# Nanobody mutants against a Sphingobacterium PKD domain-containing protein

Target, the PKD domain-containing protein: MKLLKLILPMAFIGLSSCGKTEESIVDCLGESFLTNVEHSASAENVKTINFTVGHSGEQQLNNSIKWNFGDGAQQTVTGKSANHTYAQAGVYNAIATVTTSGGCTFDVKETVNVQ

Starting nanobody (numbered sequentially, not by an antibody scheme): QVKLEESGGGLVQAGGSLRLSCAASGRTDDIEVMGWFRQTPGKERELVAAIYLADGTPHYADSVKGRFTISRDNAKSTVYLQMNSLKPEDTAVYYCAARIVGRPGSYWGPGTQVTVSS

The predicted pose of the binder on its target:
Amino acid sequence: MKLLKLILPMAFIGLSSCGKTEESIVDCLGESFLTNVEHSASAENVKTINFTVGHSGEQQLNNSIKWNFGDGAQQTVTGKSANHTYAQAGVYNAIATVTTSGGCTFDVKETVNVQ
Amino acid sequence: QVKLEESGGGLVQAGGSLRLSCAASGRTDDIEVMGWFRQTPGKERELVAAIYLADGTPHYADSVKGRFTISRDNAKSTVYLQMNSLKPEDTAVYYCAARIVGRPGSYWGPGTQVTVSS
Repeated sequence: MKLLKLILPMAFIGLSSCGKTEESIVDCLGESFLTNVEHSASAENVKTINFTVGHSGEQQLNNSIKWNFGDGAQQTVTGKSANHTYAQAGVYNAIATVTTSGGCTFDVKETVNVQ
Repeated sequence: QVKLEESGGGLVQAGGSLRLSCAASGRTDDIEVMGWFRQTPGKERELVAAIYLADGTPHYADSVKGRFTISRDNAKSTVYLQMNSLKPEDTAVYYCAARIVGRPGSYWGPGTQVTVSS
């Protein structure tokens, strides 16, 4: 049994829409390297976390970003920022699924320690 | 928590070769993929080669295929870029980058200059 995740699927960044040429794979890898997520706790409520996607690649991020906040909640937002309030303190793995003008789809993960 | 350091850059004549190294230190066992970017003044960084560390699968930009080879030495937490048949157009600052399982963004080295004279 493969112990550490299925690394081969990660090699193709979401496999489905990017099962394309080597150049498409390299372009989307490049975009994923150039995309990040930052977070900060709200001053008004430490369990409310503000997430922001940053991007410095040549392709444009599509304006709709799907979020999985790691507590079972999901939300699709317009823009690069999302706001989520956790019911309980804990460590959560938030995932932003971004798409780009060049047809890339990839996940950017952010570990959040909620007080 | 991961630190990357490039070496091997320098000045070389067209047609020549250079080998770049990127040593990773810190918590390196979670690194999923490492890559080499290059950047010329006034332009965005572009990925030229990447390698997945678990299985060694490489990917190359069309502009370097057949001339550049990326490889890994997992025991040393190091990746290499063998650059052959260098052209003046390959002149750039070369950056090593790493993405880590479950962590946001990428870690970057400070860069190493490669200059190819005609």

Every structure and effect on binding here is a model's estimate, and none has been measured.

## Mutant 1

The M34F, A50W, R99Y mutant is assessed here, and its predicted binding is far weaker than the starting design's. In the original CDR3, R99 lies against target S32 and F33 and hydrogen-bonds to the backbone of target S32 and T35. M34 in CDR1 and A50 in CDR2 only graze target F33 and L29, respectively.

The mutant cannot be placed reliably, so its contacts are unknown. Three aromatic rings may be too much bulk, and tyrosine is unlikely to reproduce arginine's hydrogen bonds. The starting sequence remains the working design.

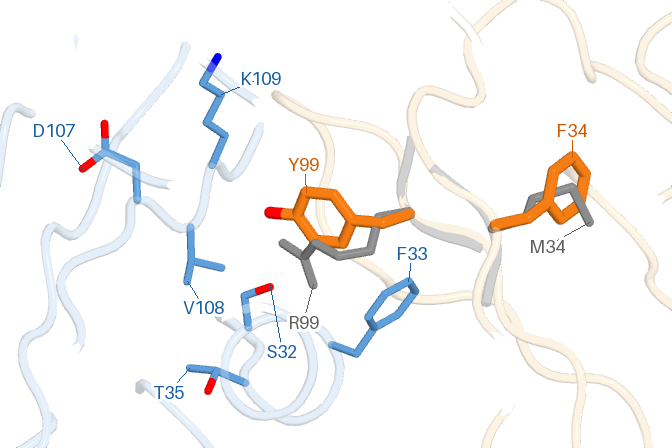
R99Y and M34F laid onto the earlier pose near target S32, F33 and T35, with old side chains gray, new ones orange and target residues blue. Dashes in these pictures mark polar contacts in a single prediction; the text goes by what most predictions agree on, which may be fewer bonds.

## Mutant 2

Under H59Y and A98Y, the interface is predicted to weaken. H59 in CDR2 hydrogen-bonds to target E22 and touches I25. Tyrosine lies against target I25 and V26 but gives up E22, while position 98 in CDR3 stays marginal to target F33.

Binder Y60 and D62 also lose their backbone hydrogen bonds to target E22 and E23, and binder E44 leaves target E58. Loosening this polar anchor may explain the decline. Neither mutation is kept.

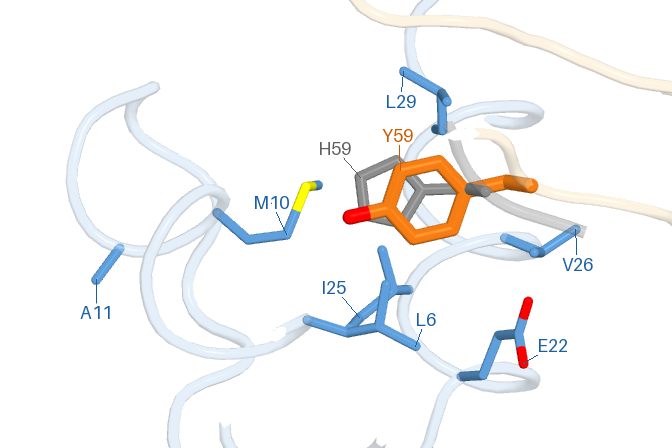
H59Y beside target E22, I25 and V26.

## Mutant 3

Next come Y52F, A97M and R99L. Predicted affinity: much worsened. In the working design, Y52 in CDR2 rests on target A11 and L29, and A97 in CDR3 sits against target F33.

No dependable pose emerges. Leucine cannot make R99's side-chain hydrogen bonds, and methionine may crowd target F33, but the three effects cannot be separated. The working design stands.

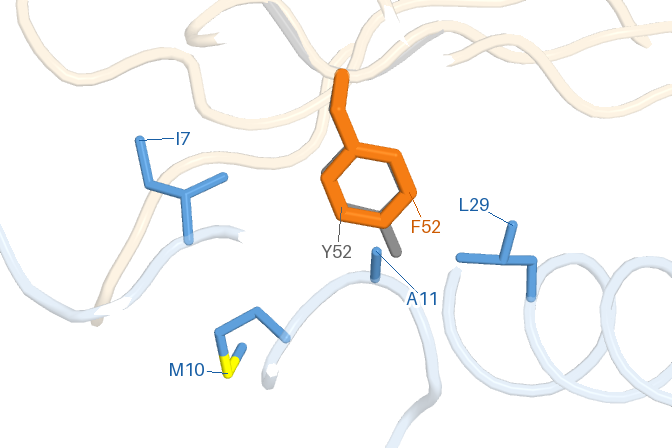
Y52F laid onto the earlier pose near target A11 and L29.

## Mutant 4

With A50I and Y52F together in CDR2, modelled binding is far weaker than the working design's. I50 reaches target V26 and L29, where alanine hardly made contact, and F52 keeps L29 but loses A11.

The nanobody shifts, pulling its framework L47 off target L29 and G30 and bringing its R103 near the similarly charged target K109. The branched isoleucine may wedge the surfaces apart, though it is not tested alone. Both mutations are dropped.

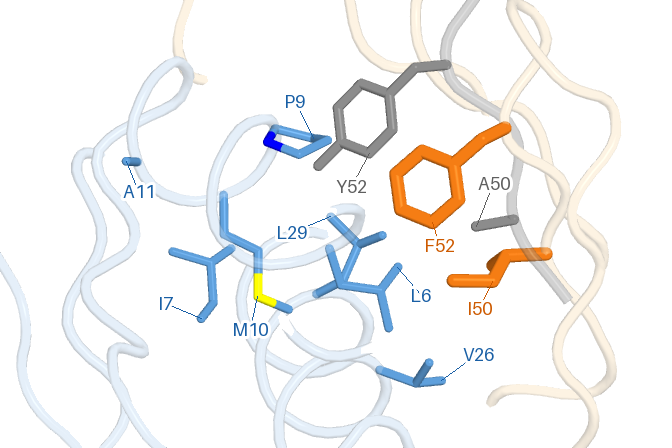
Y52F and A50I near target A11, V26 and L29.

## Mutant 5

Under H59D, R99W and G102K, the computed interface becomes much weaker. Each replaced residue forms hydrogen bonds with the target: H59 with E22, R99 with the S32 and T35 backbone, and G102, through its own backbone, with T111.

The mutant's position is too uncertain to read contacts from. In the old pose, aspartate would face the acidic target E22, and tryptophan would lack arginine's multiple donors. Nothing carries forward.

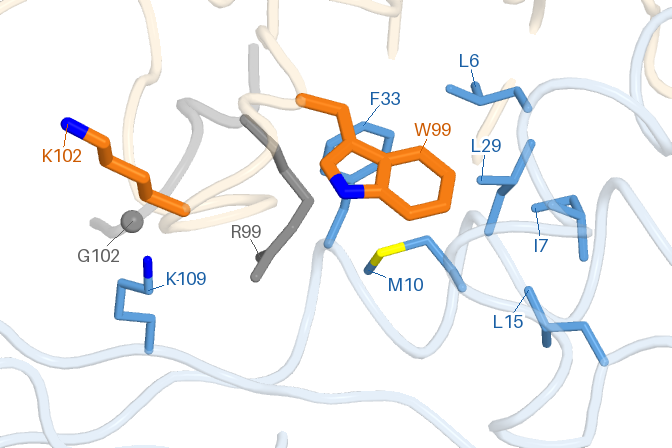
R99W and G102K, shown with target L29, F33 and K109.

## Mutant 6

The mutations are G35D and Y52K. Expected affinity: sharply reduced. G35 in CDR1 lies at the fringe of target F33, and Y52 covers target A11 and L29.

Again the model finds no trustworthy arrangement. Both mutations put charges beside hydrophobic residues, where shedding water would probably be costly. The working design is unchanged.

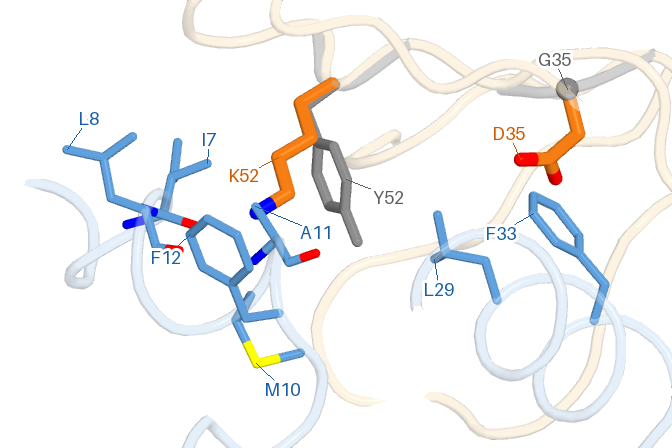
Y52K and G35D laid onto the earlier pose near target A11, L29 and F33.

## Mutant 7

For the CDR3 mutant R103G, P104E, predicted binding is stronger than the working design's. R103 only brushed target K109, whereas G103 makes a backbone-to-backbone hydrogen bond with it. P104 rested on target E110, whereas E104 forms a salt bridge with K109 and a hydrogen bond to T111.

Binder R99 gains hydrogen bonds to target S32 and the D107 backbone, and framework W108 reaches target F33. Backbone bonds from binder D62 to target E23 and binder G102 to target T111 are lost. A more flexible, more negative loop plausibly suits the target strand around K109, although neither mutation is isolated. This becomes the working design.

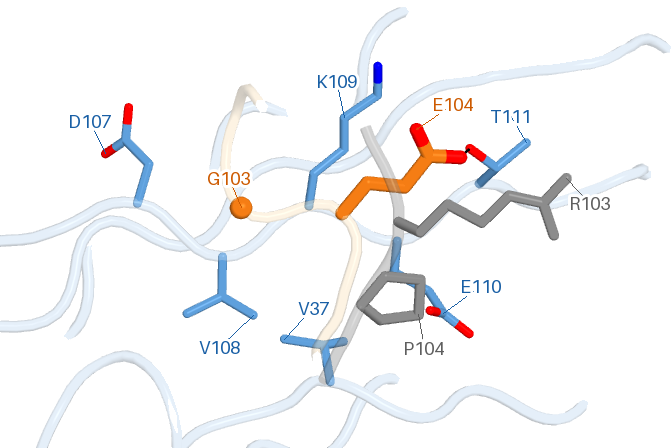
P104E and R103G along target K109, E110 and T111.

## Mutant 8

Under G103F and S106Y, the interface is expected to weaken greatly. F103 touches target D107 but loses the backbone bond to K109. Y106 in CDR3 lies against target S32 and F33, without serine's hydrogen bond to the F33 backbone.

Binder R99 also loses its backbone partners at target S32 and D107. The two rings seem to gain surface contact at the expense of the loop's hydrogen bonds. Neither is kept.

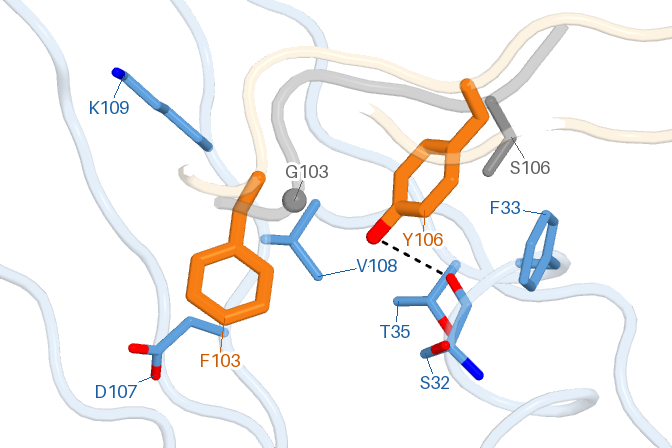
S106Y and G103F near target S32, F33, D107 and K109.

## Mutant 9

This mutant carries M34V, R99F and V101R. Predicted affinity: greatly worsened. F99 touches target L4 and F33 but has none of arginine's hydrogen bonds. Neither V34 nor R101 in CDR3 finds a lasting partner.

The pose moves, separating binder Y52 and H59 from target L29 and binder S106 from target F33. This suggests that hydrophobic contact cannot replace the polar role of R99, though two other mutations are involved. The working design stays.

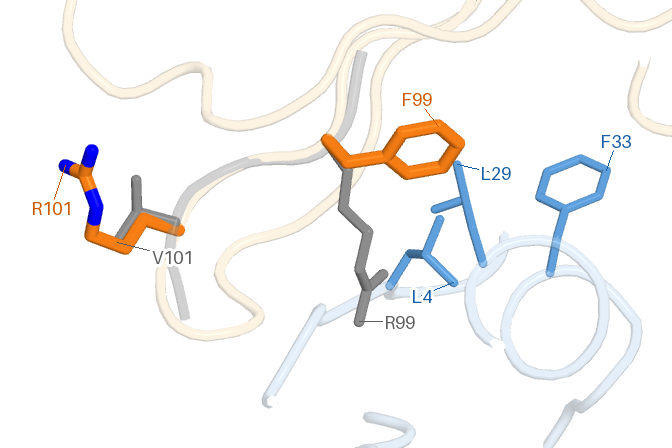
R99F and V101R with target L4, L29 and F33, the old binder laid onto the new pose.

## Mutant 10

Assessed with A50E, A98V and G103A, binding is computed to be far weaker than the working design's. A50 and A98 lie at the margins of target L29 and F33, respectively, while G103 bonds to the target K109 backbone.

No reliable complex is obtained. Glutamate beside a leucine may be unfavorable, and alanine may restrict a turn that glycine allows. All three mutations are discarded.

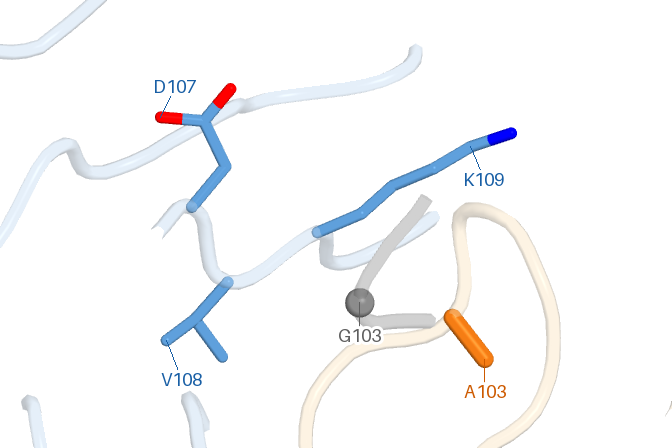
G103A laid onto the earlier pose beside target D107, V108 and K109.

## Mutant 11

Under A98N, G102A and G105I, all in CDR3, the modelled interface becomes much weaker. These positions have little direct contact: N98 still skims target F33, A102 skims target K109 and E110 instead of D107 and K109, and I105 loses glycine's faint touch on K109.

The larger changes are next door, where binder E104 loses its salt bridge to target K109 and binder R99 loses a hydrogen bond to target S32. The glycines may let the loop position those side chains. The working design is retained.

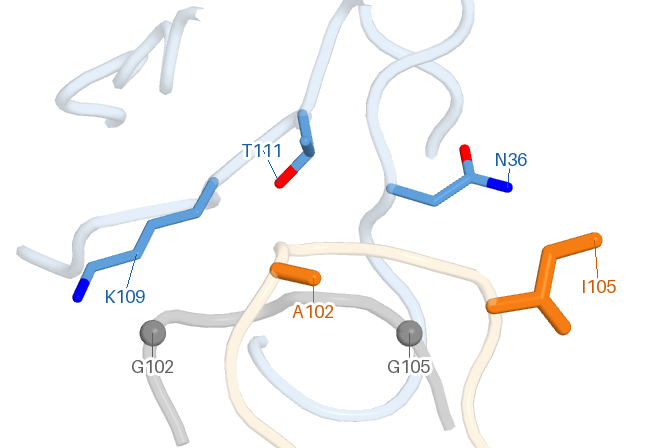
G102A and G105I near target K109 and T111, the old binder laid onto the new pose.

## Mutant 12

Here the mutations are P58A, A98V and E104D. Predicted affinity: roughly maintained. D104 preserves the salt bridge to target K109 and hydrogen-bonds to T111, but also approaches the acidic E110. Position 58 in CDR2 and position 98 remain peripheral to target E22 and F33, respectively.

Binder Y52 and H59 lose contact with target L29. Either acid appears workable at 104, but with no clear gain the working design stays.

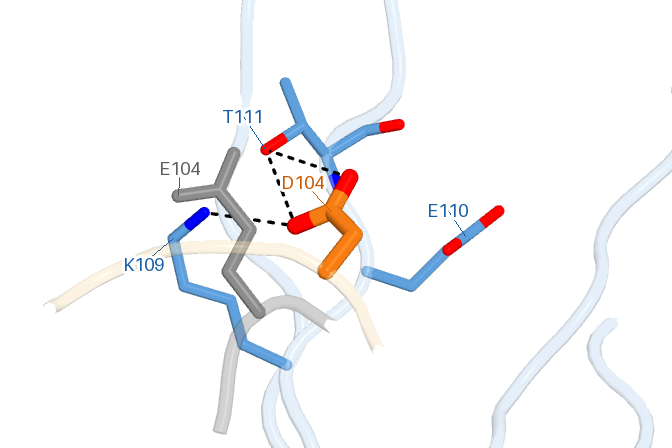
E104D beside target K109, E110 and T111.

## Mutant 13

The A97V, R99T mutant has weaker predicted binding than the working design. Both new residues still touch target F33, which gains binder L47 as a neighbor and loses binder W108.

Threonine makes none of arginine's hydrogen bonds to target S32 and D107, presumably because it is too short. That is a likely cost, although valine may contribute. Neither mutation is kept.

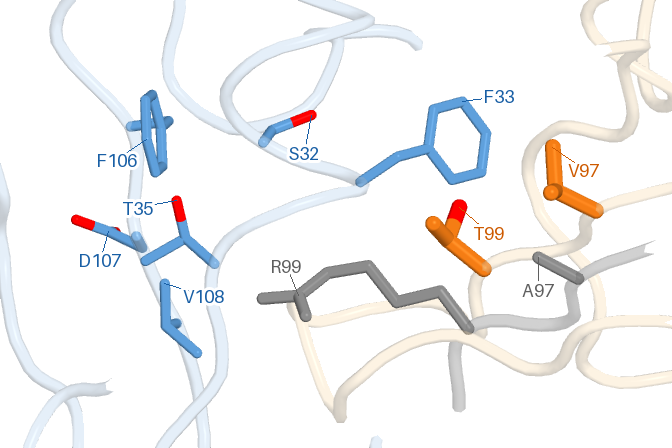
R99T and A97V near target S32, F33 and D107.

## Mutant 14

Under Y52F, V101Y and S106A, the interface is predicted to strengthen. F52 touches target L29 as tyrosine did. Y101 just reaches target K109, where valine had no consistent partner. A106 stays against target F33 but gives up serine's hydrogen bond.

The contacts do not readily explain the gain. Removing two hydroxyls beside hydrophobic residues may help, but Y52F also appears in mutants 3 and 4 and cannot be credited alone. All three mutations enter the working design.

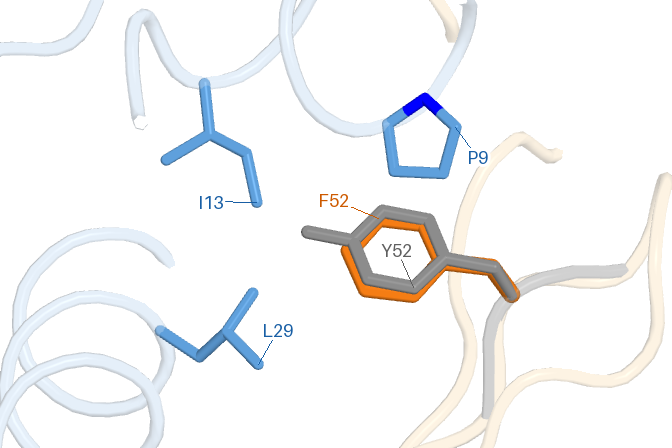
Y52F near target P9, I13 and L29, the old binder laid onto the new pose.

## Mutant 15

The pair is F52T and A106T. Computed affinity: much worsened. T52 no longer reaches target L29, while T106 restores a hydrogen bond to the target F33 backbone.

Binder D62 gains contact with target E23, but three hydrogen bonds disappear: binder Y60 to target E22, R99 to target D107, and G103 to target K109. Losing the ring at 52 or adding a branch at 106 may unsettle the fit. The working design stands.

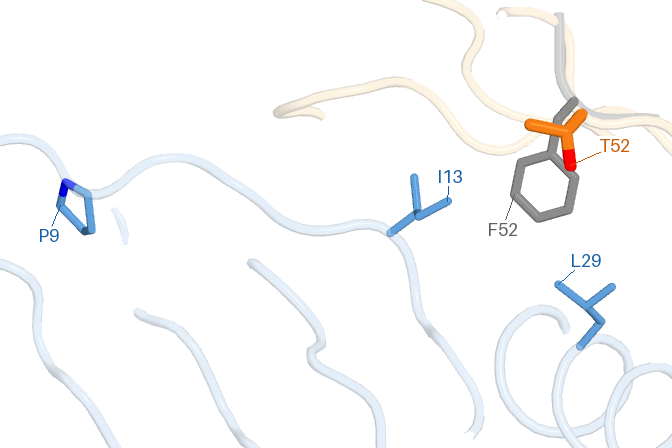
F52T near target P9, I13 and L29.

## Mutant 16

With F52Y and G103L, expected binding is weaker than the working design's. Y52 has only slight contact with target L29. L103 retains the backbone bond to target K109 and adds contact with D107.

The pose shifts, and binder G102 gains a backbone bond to target K109. However, binder H59 leaves target L29, and binder R99 loses its D107 hydrogen bond and close contact with S32. As in mutant 8, bulk at 103 may displace R99. Neither mutation is kept.

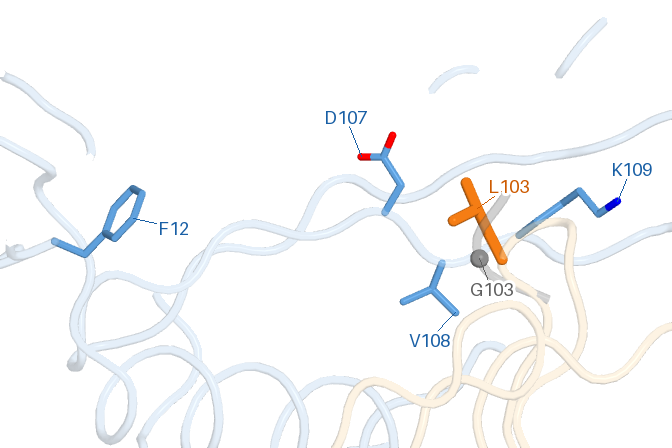
G103L beside target D107, V108 and K109.

## The final design and what the target favors

The best design is mutant 14, carrying Y52F, V101Y, R103G, P104E and S106A. Its interface is modelled with confidence, and its predicted binding is far stronger than at the start.

Final sequence: QVKLEESGGGLVQAGGSLRLSCAASGRTDDIEVMGWFRQTPGKERELVAAIFLADGTPHYADSVKGRFTISRDNAKSTVYLQMNSLKPEDTAVYYCAARIYGGEGAYWGPGTQVTVSS

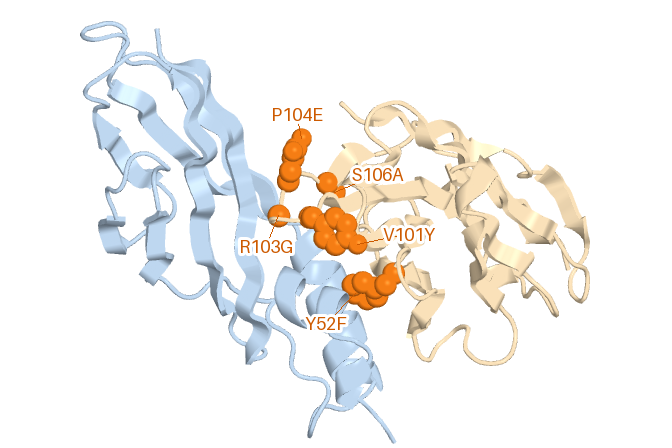
The final complex, with the target pale blue, the binder pale orange and side chains that differ from the start as orange spheres.

The predictions favor hydrophobic cover for the target's helical V26, L29, G30, F33 and L34. Binder V33, F37, A97, A106 and W108 surround F33, while L47 and F52 cover L29. An aromatic ring at 52 and small residues at 50, 97 and 106 appear to suit this surface.

Polar anchors flank it. Binder H59 and the Y60 backbone hydrogen-bond to target E22, and R99 reaches the target D107 backbone. Target K109 pairs with the backbone of binder G103 and with an acid at 104.

The predictions disfavor replacing R99 or H59, placing charges beside the hydrophobic patch, and enlarging the glycines at 102, 103 and 105. Because every mutant combines several mutations, these single-position preferences remain inferences.